# Designing a minibinder against a bacterial transposase

The target is a bacterial transposase, or possibly one domain of it. The site spans its N-terminal helix, several strands and an adjoining loop rich in basic residues. The binder is a 91-residue miniprotein with three helices.

Target sequence: MKHVVDKMLDKHQKLVHSEGVKILSHTQREIDEWVQHTVTIEGCDAPFKFRRTKKYRSLQGHKVNMTYYPETETVAGFDFEVMKVVRIKRF

Starting binder sequence: GEEEESAEEAEERAELAGPDQNQLELIRKLKSVITYLEKELAELKKKKKKSGKVKKEIKKIIRSLRILRNFYNFLMREKREAEREAKELLQ

Here is the predicted structure of the unmutated complex.
């Protein structure tokens, strides 16, 4: 529990808000009843991930406002940085 | 943009603007962590003899609770704002 408390304090500290950022790529993958949306932006190698119930017209080339925090995902034993989106809307 | 937005396009923008599952999960985790700390604090305050270590731990928990409650309140406001903006996009 102490580790979980520290992780939560860290997320609070690392929360970022970005306005008017241009989406470079937008992929959409159906997983069960959700659609996993993954976007990338200029200047950041980490993907930005959020979930919705539908596929949409691509956000590629559009500007958005986002609030997000970094998190490490482990896939096949390798650690990757992912940006967890908590809020996104078109600019 | 000067063209009329279809009902489907408006619903798309509204759903995108609404609360994200990452936000909802973060809110749930925050509530769980806050509850844990409240219980821990209550147990520490029951001790008849409080060592310097116990007193220091109590102060740490109080500071953490202050930060985490503020974070929870912030996320709840963001969620309510997202819901309001999503509704406005459909009108």
């Amino acid at each position: 529990m102490k580790h979980v408390v520290d992780k939560m304090l860290d997320k609070h500290q690392k929360l970022v808000h970005s306005e008017g950022v241009k989406i470079l790529s937008h992929t959409q993958r159906e997983i069960d009843e959700w659609v996993q949306h993954t976007v990338t932006i200029e200047g950041c190698d980490a993907p930005f991930k959020f979930r919705r119930t539908k596929k949409y017209r691509s956000l590629q080339g559009h500007k958005v406002n986002m609030t997000y925090y970094p998190e490490t995902e482990t896939v096949a034993g390798f650690d990757f940085e992912v940006m967890k989106v908590v809020r996104i809307k078109r600019f | 943009g000067e063209e009329e937005e279809s009902a489907e396009e408006a619903e798309e923008r509204a759903e995108l603007a609404g609360p994200d599952q990452n936000q909802l999960e973060l809110i749930r985790k925050l509530k769980s962590v806050i509850t844990y700390l409240e219980k821990e604090l209550a147990e520490l305050k029951k001790k008849k003899k409080k060592s310097g270590k116990v007193k220091k731990e109590i102060k740490k928990i109080i500071r953490s609770l202050r930060i985490l409650r503020n974070f929870y309140n912030f996320l709840m406001r963001e969620k309510r704002e997202a819901e309001r903006e999503a509704k406005e996009l459909l009108q």

Every structure and every effect on binding described here is a computed prediction, not a measurement.

Target residues are always marked as the target's, and all others belong to the binder. At the outset, helix 1 lies along the target's loop around Y56. The turn into helix 2 meets the target's strands near R51 and V86, while helices 2 and 3 cover the target's N-terminal helix. Each variant is built on the current lead, initially the starting design, and compared with it.

## Helix 1 and the contacts at V33 and F71

E15Q+V33F is predicted to weaken binding severely. In the lead, E15 hydrogen-bonds to target Y56 and, through its backbone, to target R52, while V33 rests against target V5. The variant has no reliable placement on the target, so its contacts cannot be read. Lost charge beside a basic loop and crowding by the new ring are both plausible causes.

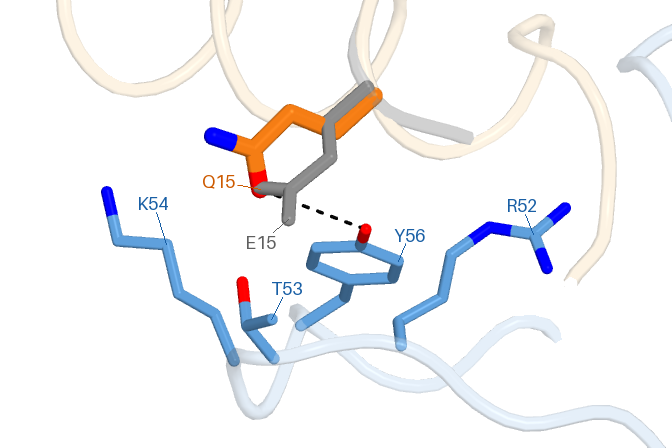
E15Q beside target R52, K54 and Y56, with the old side chain in gray, the new one in orange and target residues in blue. The close-ups each come from a single predicted structure, whose polar contacts are dashed; some don't hold up in repeat predictions, and the text doesn't count them.

A17F+F71Q is computed to be strongly unfavorable. Where alanine only grazes the target, F17 reaches target L59, I88, K89 and R90. Q71 stays against target H12 and adds a hydrogen bond to it. However, D20, Q21 and L26 lose contact with target F50, R51 and Y69, respectively, so the local gains may come at the expense of the wider fit.

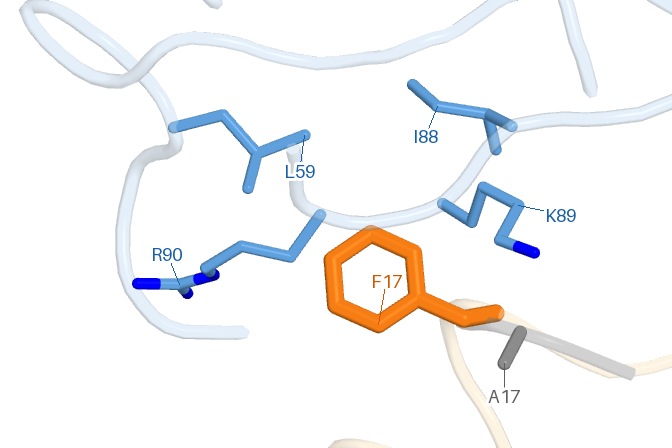
A17F with target L59, I88, K89 and R90.

E9L+L16I+F71Y is predicted to destabilize the complex. L9 still touches target R57 but cannot form the glutamate's salt bridge. I16, branched closer to the backbone than leucine, keeps target Y56 and I88 but lets go of target F50 and L59. Y71 remains against target H12. Either the lost ion pair or the poorer hydrophobic fit could contribute.

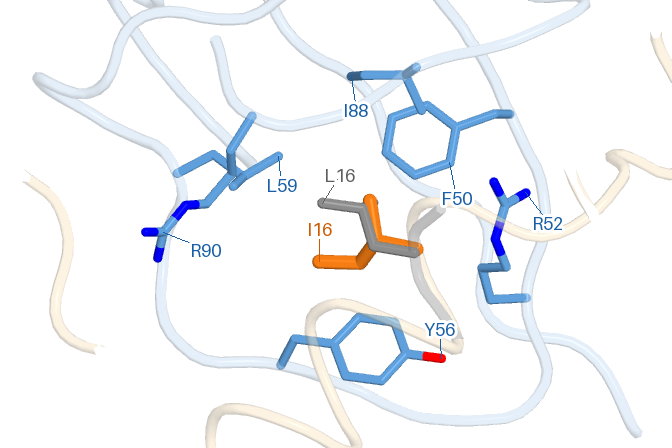
L16I among target F50, Y56, L59 and I88.

## Helices 2 and 3 on the target's N-terminal helix

On its own, F71S is predicted to weaken binding. Serine still touches target H12, but I67 loses its contact with that histidine and Y36 parts from target V5. The phenyl ring probably supplies bulk that helps seat both helices.

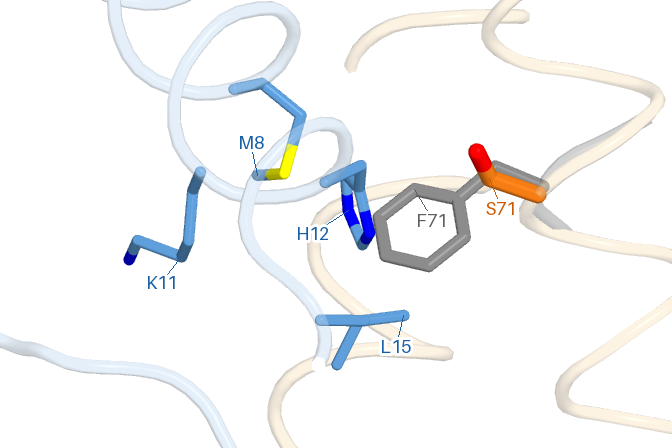
F71S near target M8, K11, H12 and L15.

K29E+E85K is computed to be favorable and becomes the current lead. K29 sits near target K11, positive against positive, and glutamate turns that pairing into a salt bridge. K85 gives up the salt bridges that E85 makes with target R87 and K89 and finds no lasting partner. Relief of repulsion at position 29 is the likelier source of the gain, although neither change is tested alone.

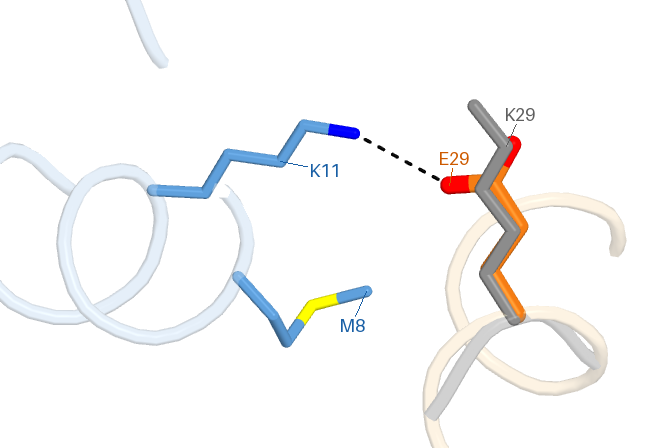
K29E beside target M8 and K11.

The pair L26K+F71H is predicted to be highly damaging. In the lead, both L26 and F71 lie against target M8. K26 leaves it to hydrogen-bond with target H12, and H71 moves over to target Q13 and L15. L68 also loses target M8, though V33 picks it up. Polar side chains appear to suit this greasy patch poorly.

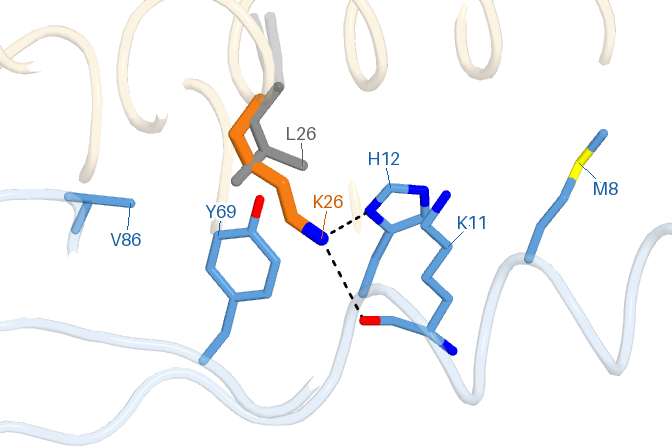
L26K near target M8, H12 and Y69.

For E57L+F71W, the computed effect is unfavorable. L57 forfeits a salt bridge with target K2. Tryptophan keeps target M8 and H12 and extends to target K11 and L15, but L26 and L68 both come away from target M8. The larger ring may displace its neighbors, though its effect cannot be separated from the lost ion pair.

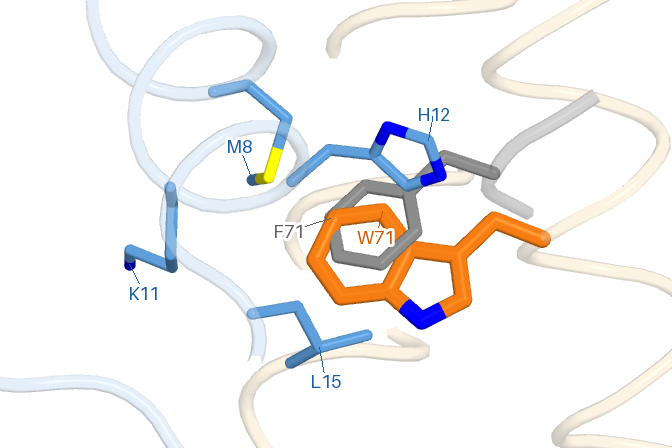
F71W against target M8, K11, H12 and L15.

V33R+E81A is predicted to destabilize the complex greatly. R33 meets target V4 instead of target V5, and Y36 loses both target M1 and V5. Position 81 only brushes target R87 before and after. This points toward the long, charged arginine upsetting a nonpolar patch, without proving it.

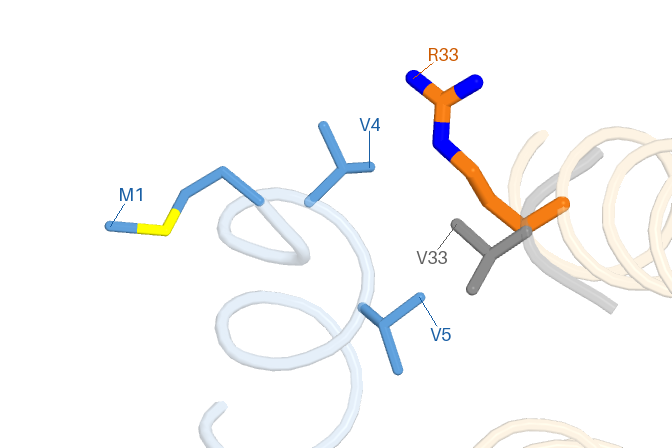
V33R beside target M1, V4 and V5.

Weaker binding is predicted for E25K+S64V+A82F. V64 makes a fuller contact with target L9 than serine does, but K25 loses the salt bridge to target R51 and F82 does not settle against the target. Y36 and F74 also part from target V5 and L15, respectively. The added nonpolar contact apparently does not offset these losses.

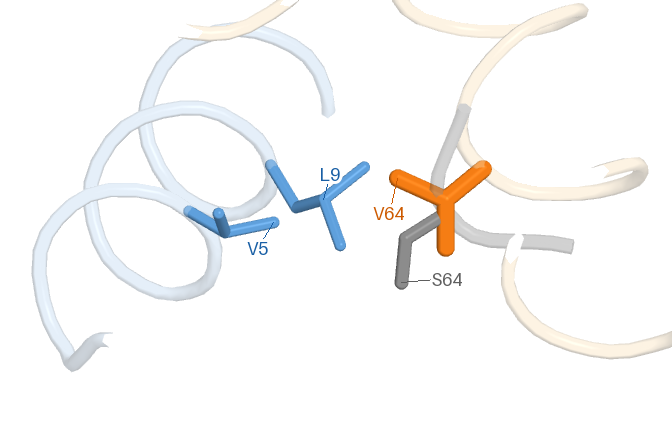
S64V near target V5 and L9.

## The target's strands and basic loop

E78M is predicted to be tolerated, with essentially no change in binding, and is not carried forward. The salt bridge to target R87 gives way to methionine lying against target T67 and R87. Nonpolar contact seems able to stand in for the ion pair here.

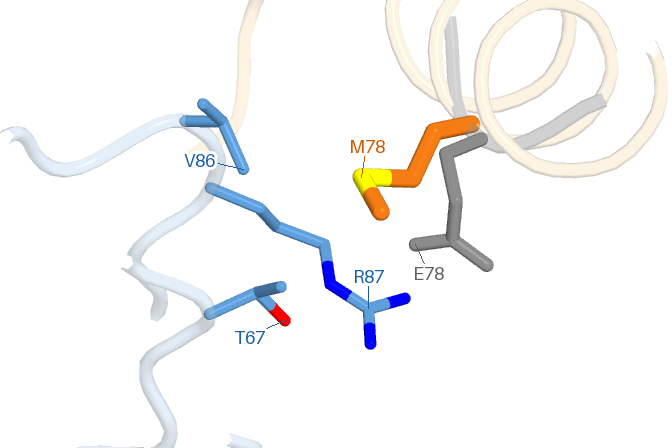
E78M with target T67, V86 and R87.

The single change E15D is predicted to strengthen binding and joins the current lead. Aspartate gives up the glutamate's salt bridge to target K54, but keeps the backbone hydrogen bond to target R52 and forms a hydrogen bond to target Y56. The backbone of L16 now bonds to target Y56 too. The shorter acid probably lets the end of helix 1 sit more snugly against the loop.

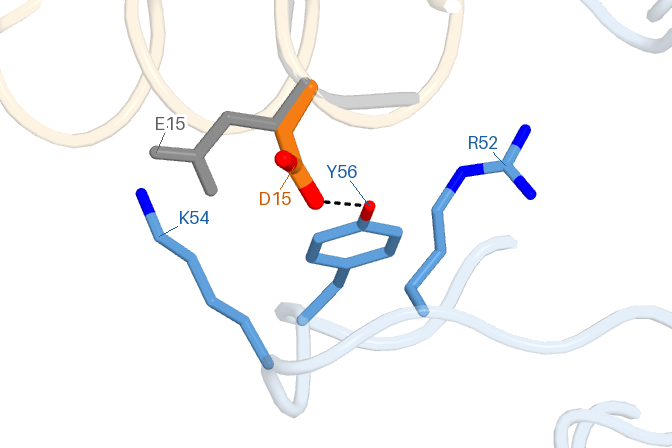
E15D beside target R52, K54 and Y56.

With R13E+D20N, predicted binding stays about the same, so the lead is unchanged. E13 removes a positive charge near target R90 but gains no stable partner. N20 exchanges a salt bridge with target R52 and a hydrogen bond to the target R51 backbone for hydrogen bonds to the backbone of target V85 and V86. E25 loses its salt bridge to target R51. Gains and losses may simply cancel.

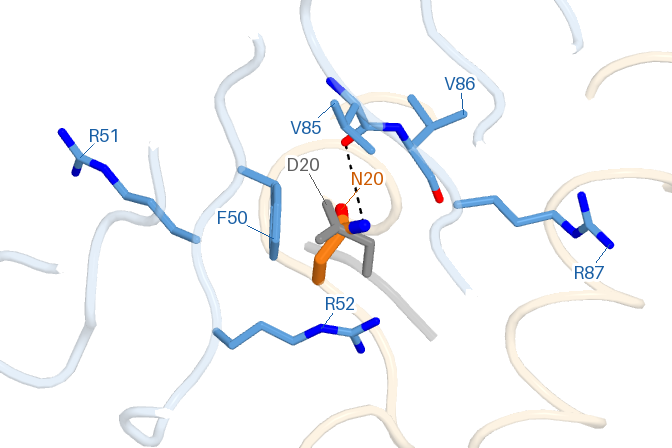
D20N among target R51, R52, V85 and V86.

I67L+F71Y+E81P is computed to be very unfavorable. L67 retains target L9 and H12, Y71 trades target M8 for target L15, and P81 loses target R87. The binder also moves on the target, breaking the hydrogen bonds from D15 to target R52 and Y56. Proline lacks the backbone NH that a helix needs and may distort helix 3, but the changes are not separated.

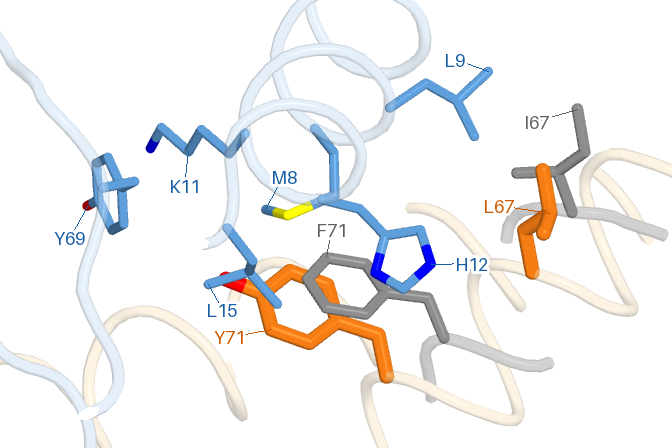
F71Y and I67L against target M8, L9, H12 and L15.

## Helix 2, the turn before it and helix 3

L37K is predicted to be damaging. Lysine still reaches target V5, but Y36 loses that valine and I67 loses target H12. A flexible, charged side chain is probably a poorer support for this nonpolar contact than leucine.

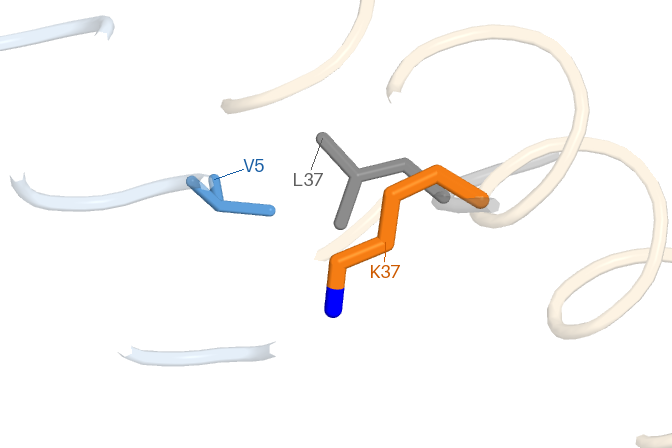
L37K beside target V5.

E12D+D20N+Q23M is predicted to be advantageous and becomes the current lead. D12 keeps its contact with target Y56 and adds a salt bridge to target K54. N20 again leaves its salt bridge with target R52 and bonds to the backbone of target V85 and V86, while the P19 backbone bonds to target R52. M23 lies across target V86 and R87, where glutamine touches only the valine. Since D20N brings no net gain alongside R13E, its partners here may matter, but none is isolated.

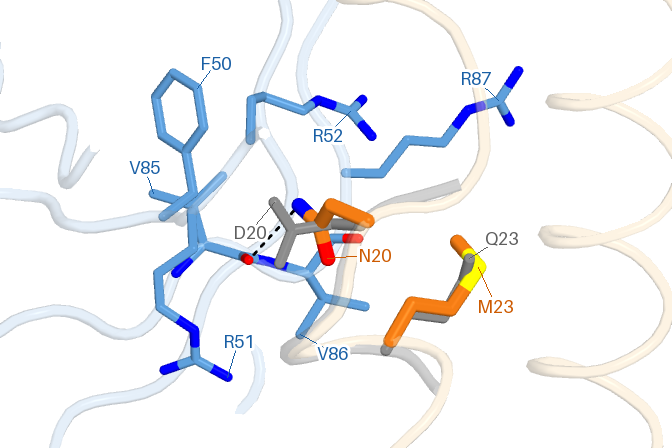
D20N and Q23M near target R52, V85, V86 and R87.

S32V is computed to be neutral and is not kept. Serine has no persistent contact with the target, and valine only skims target M1. The position seems too peripheral for this small change to matter.

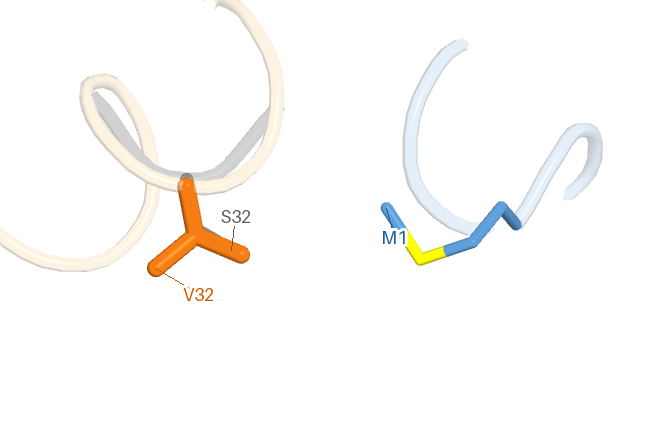
S32V near target M1.

A82V is predicted to destabilize the complex. Valine makes fuller contact with target R87 than alanine does, and N20 and Q21 gain contacts with target R52 and R51, respectively. However, the L16 backbone loses its hydrogen bond to target Y56, and F74 leaves target L15. Extra bulk may nudge the binder out of position, though the contacts give no clear answer.

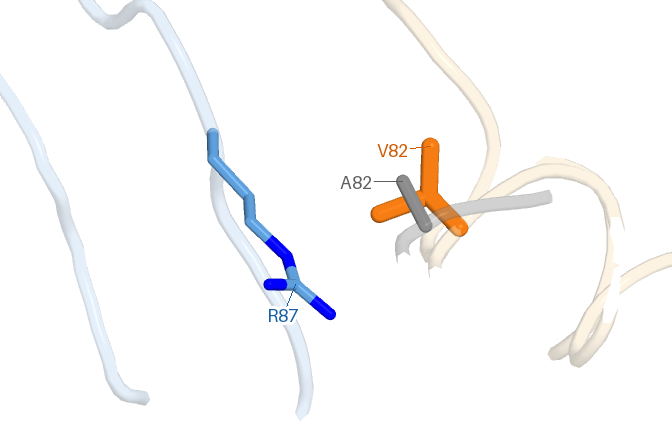
A82V beside target R87.

A large loss of binding is predicted for N20F+S64E+E78R. The variant finds no dependable binding position, so only the lead's contacts can guide an explanation. Phenylalanine cannot make the side-chain hydrogen bonds of N20 to target V85 and V86. E64 brings a charge near the nonpolar target L9, and R78 replaces an acid paired with target R87 by another positive group. Any of these could be responsible.

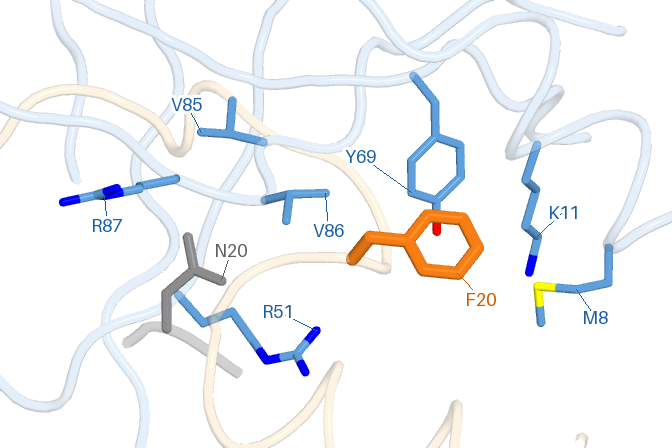
N20F near target R51, V85 and V86, with the variant overlaid on the earlier design's pose.

F71L alone is predicted to weaken binding sharply. Leucine keeps target H12 but loses target M8, and F74 separates from target L15. Hydrophobicity by itself is apparently not enough, and the size and flat shape of the phenyl ring may be what fits.

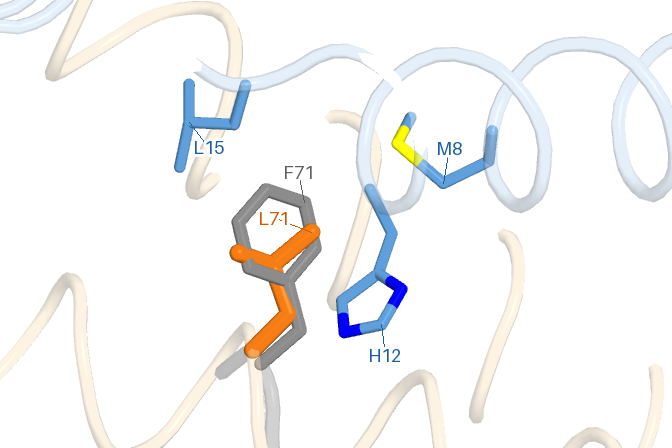
F71L with target M8, H12 and L15.

## The resulting design

The best design overall is the lead produced by E12D+D20N+Q23M, which also carries K29E, E85K and E15D. It is predicted to bind far better than the starting design, and its interface is modelled with confidence.

Final binder sequence: GEEEESAEEAEDRADLAGPNQNMLELIRELKSVITYLEKELAELKKKKKKSGKVKKEIKKIIRSLRILRNFYNFLMREKREAERKAKELLQ

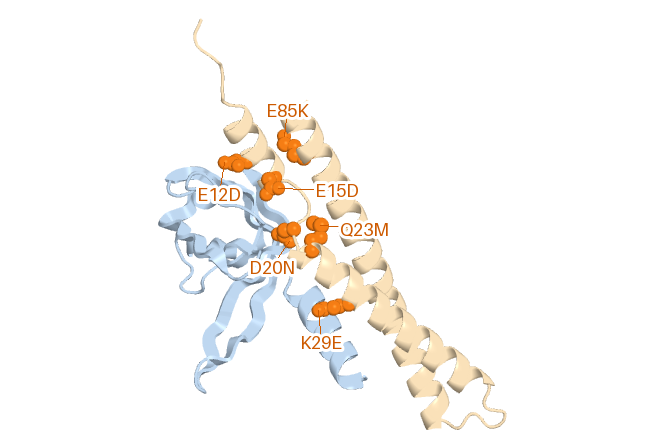
The whole final complex, with the target in pale blue, the binder in pale orange and the side chains that differ from the start as orange spheres.

## What the target favors

On the target's N-terminal helix, the predictions favor a continuous nonpolar surface. V33, Y36 and L37 cover target V5, while L26, L30, I67, L68 and F71 cover the patch around target M8, L9 and H12. Phenylalanine is preferred at position 71: serine and leucine are each unfavorable alone, and every combination that replaces it also loses ground.

At the basic loop, the predictions favor acids, notably the short D15 beside target R52 and Y56. E9 and D12 pair with target R57 and K54, and L16 fills the hydrophobic patch around target F50, Y56, L59 and I88. Elsewhere, E29 complements target K11. Not every salt bridge is needed, since methionine is tolerated at position 78 and the best design does without those of E85.

Along the strands, the favored design uses the amides of N20 and N22 to hydrogen-bond to the target's backbone around V85, with M23 resting on target V86 and R87. The support for N20 and M23, like that for D12 and E29, comes from combined changes.

The predictions argue against charged side chains in the nonpolar patch, most directly at position 37, and against added bulk at position 82. Proline within helix 3 is suspect as well. A new local contact is worth little in these models when established contacts are lost elsewhere.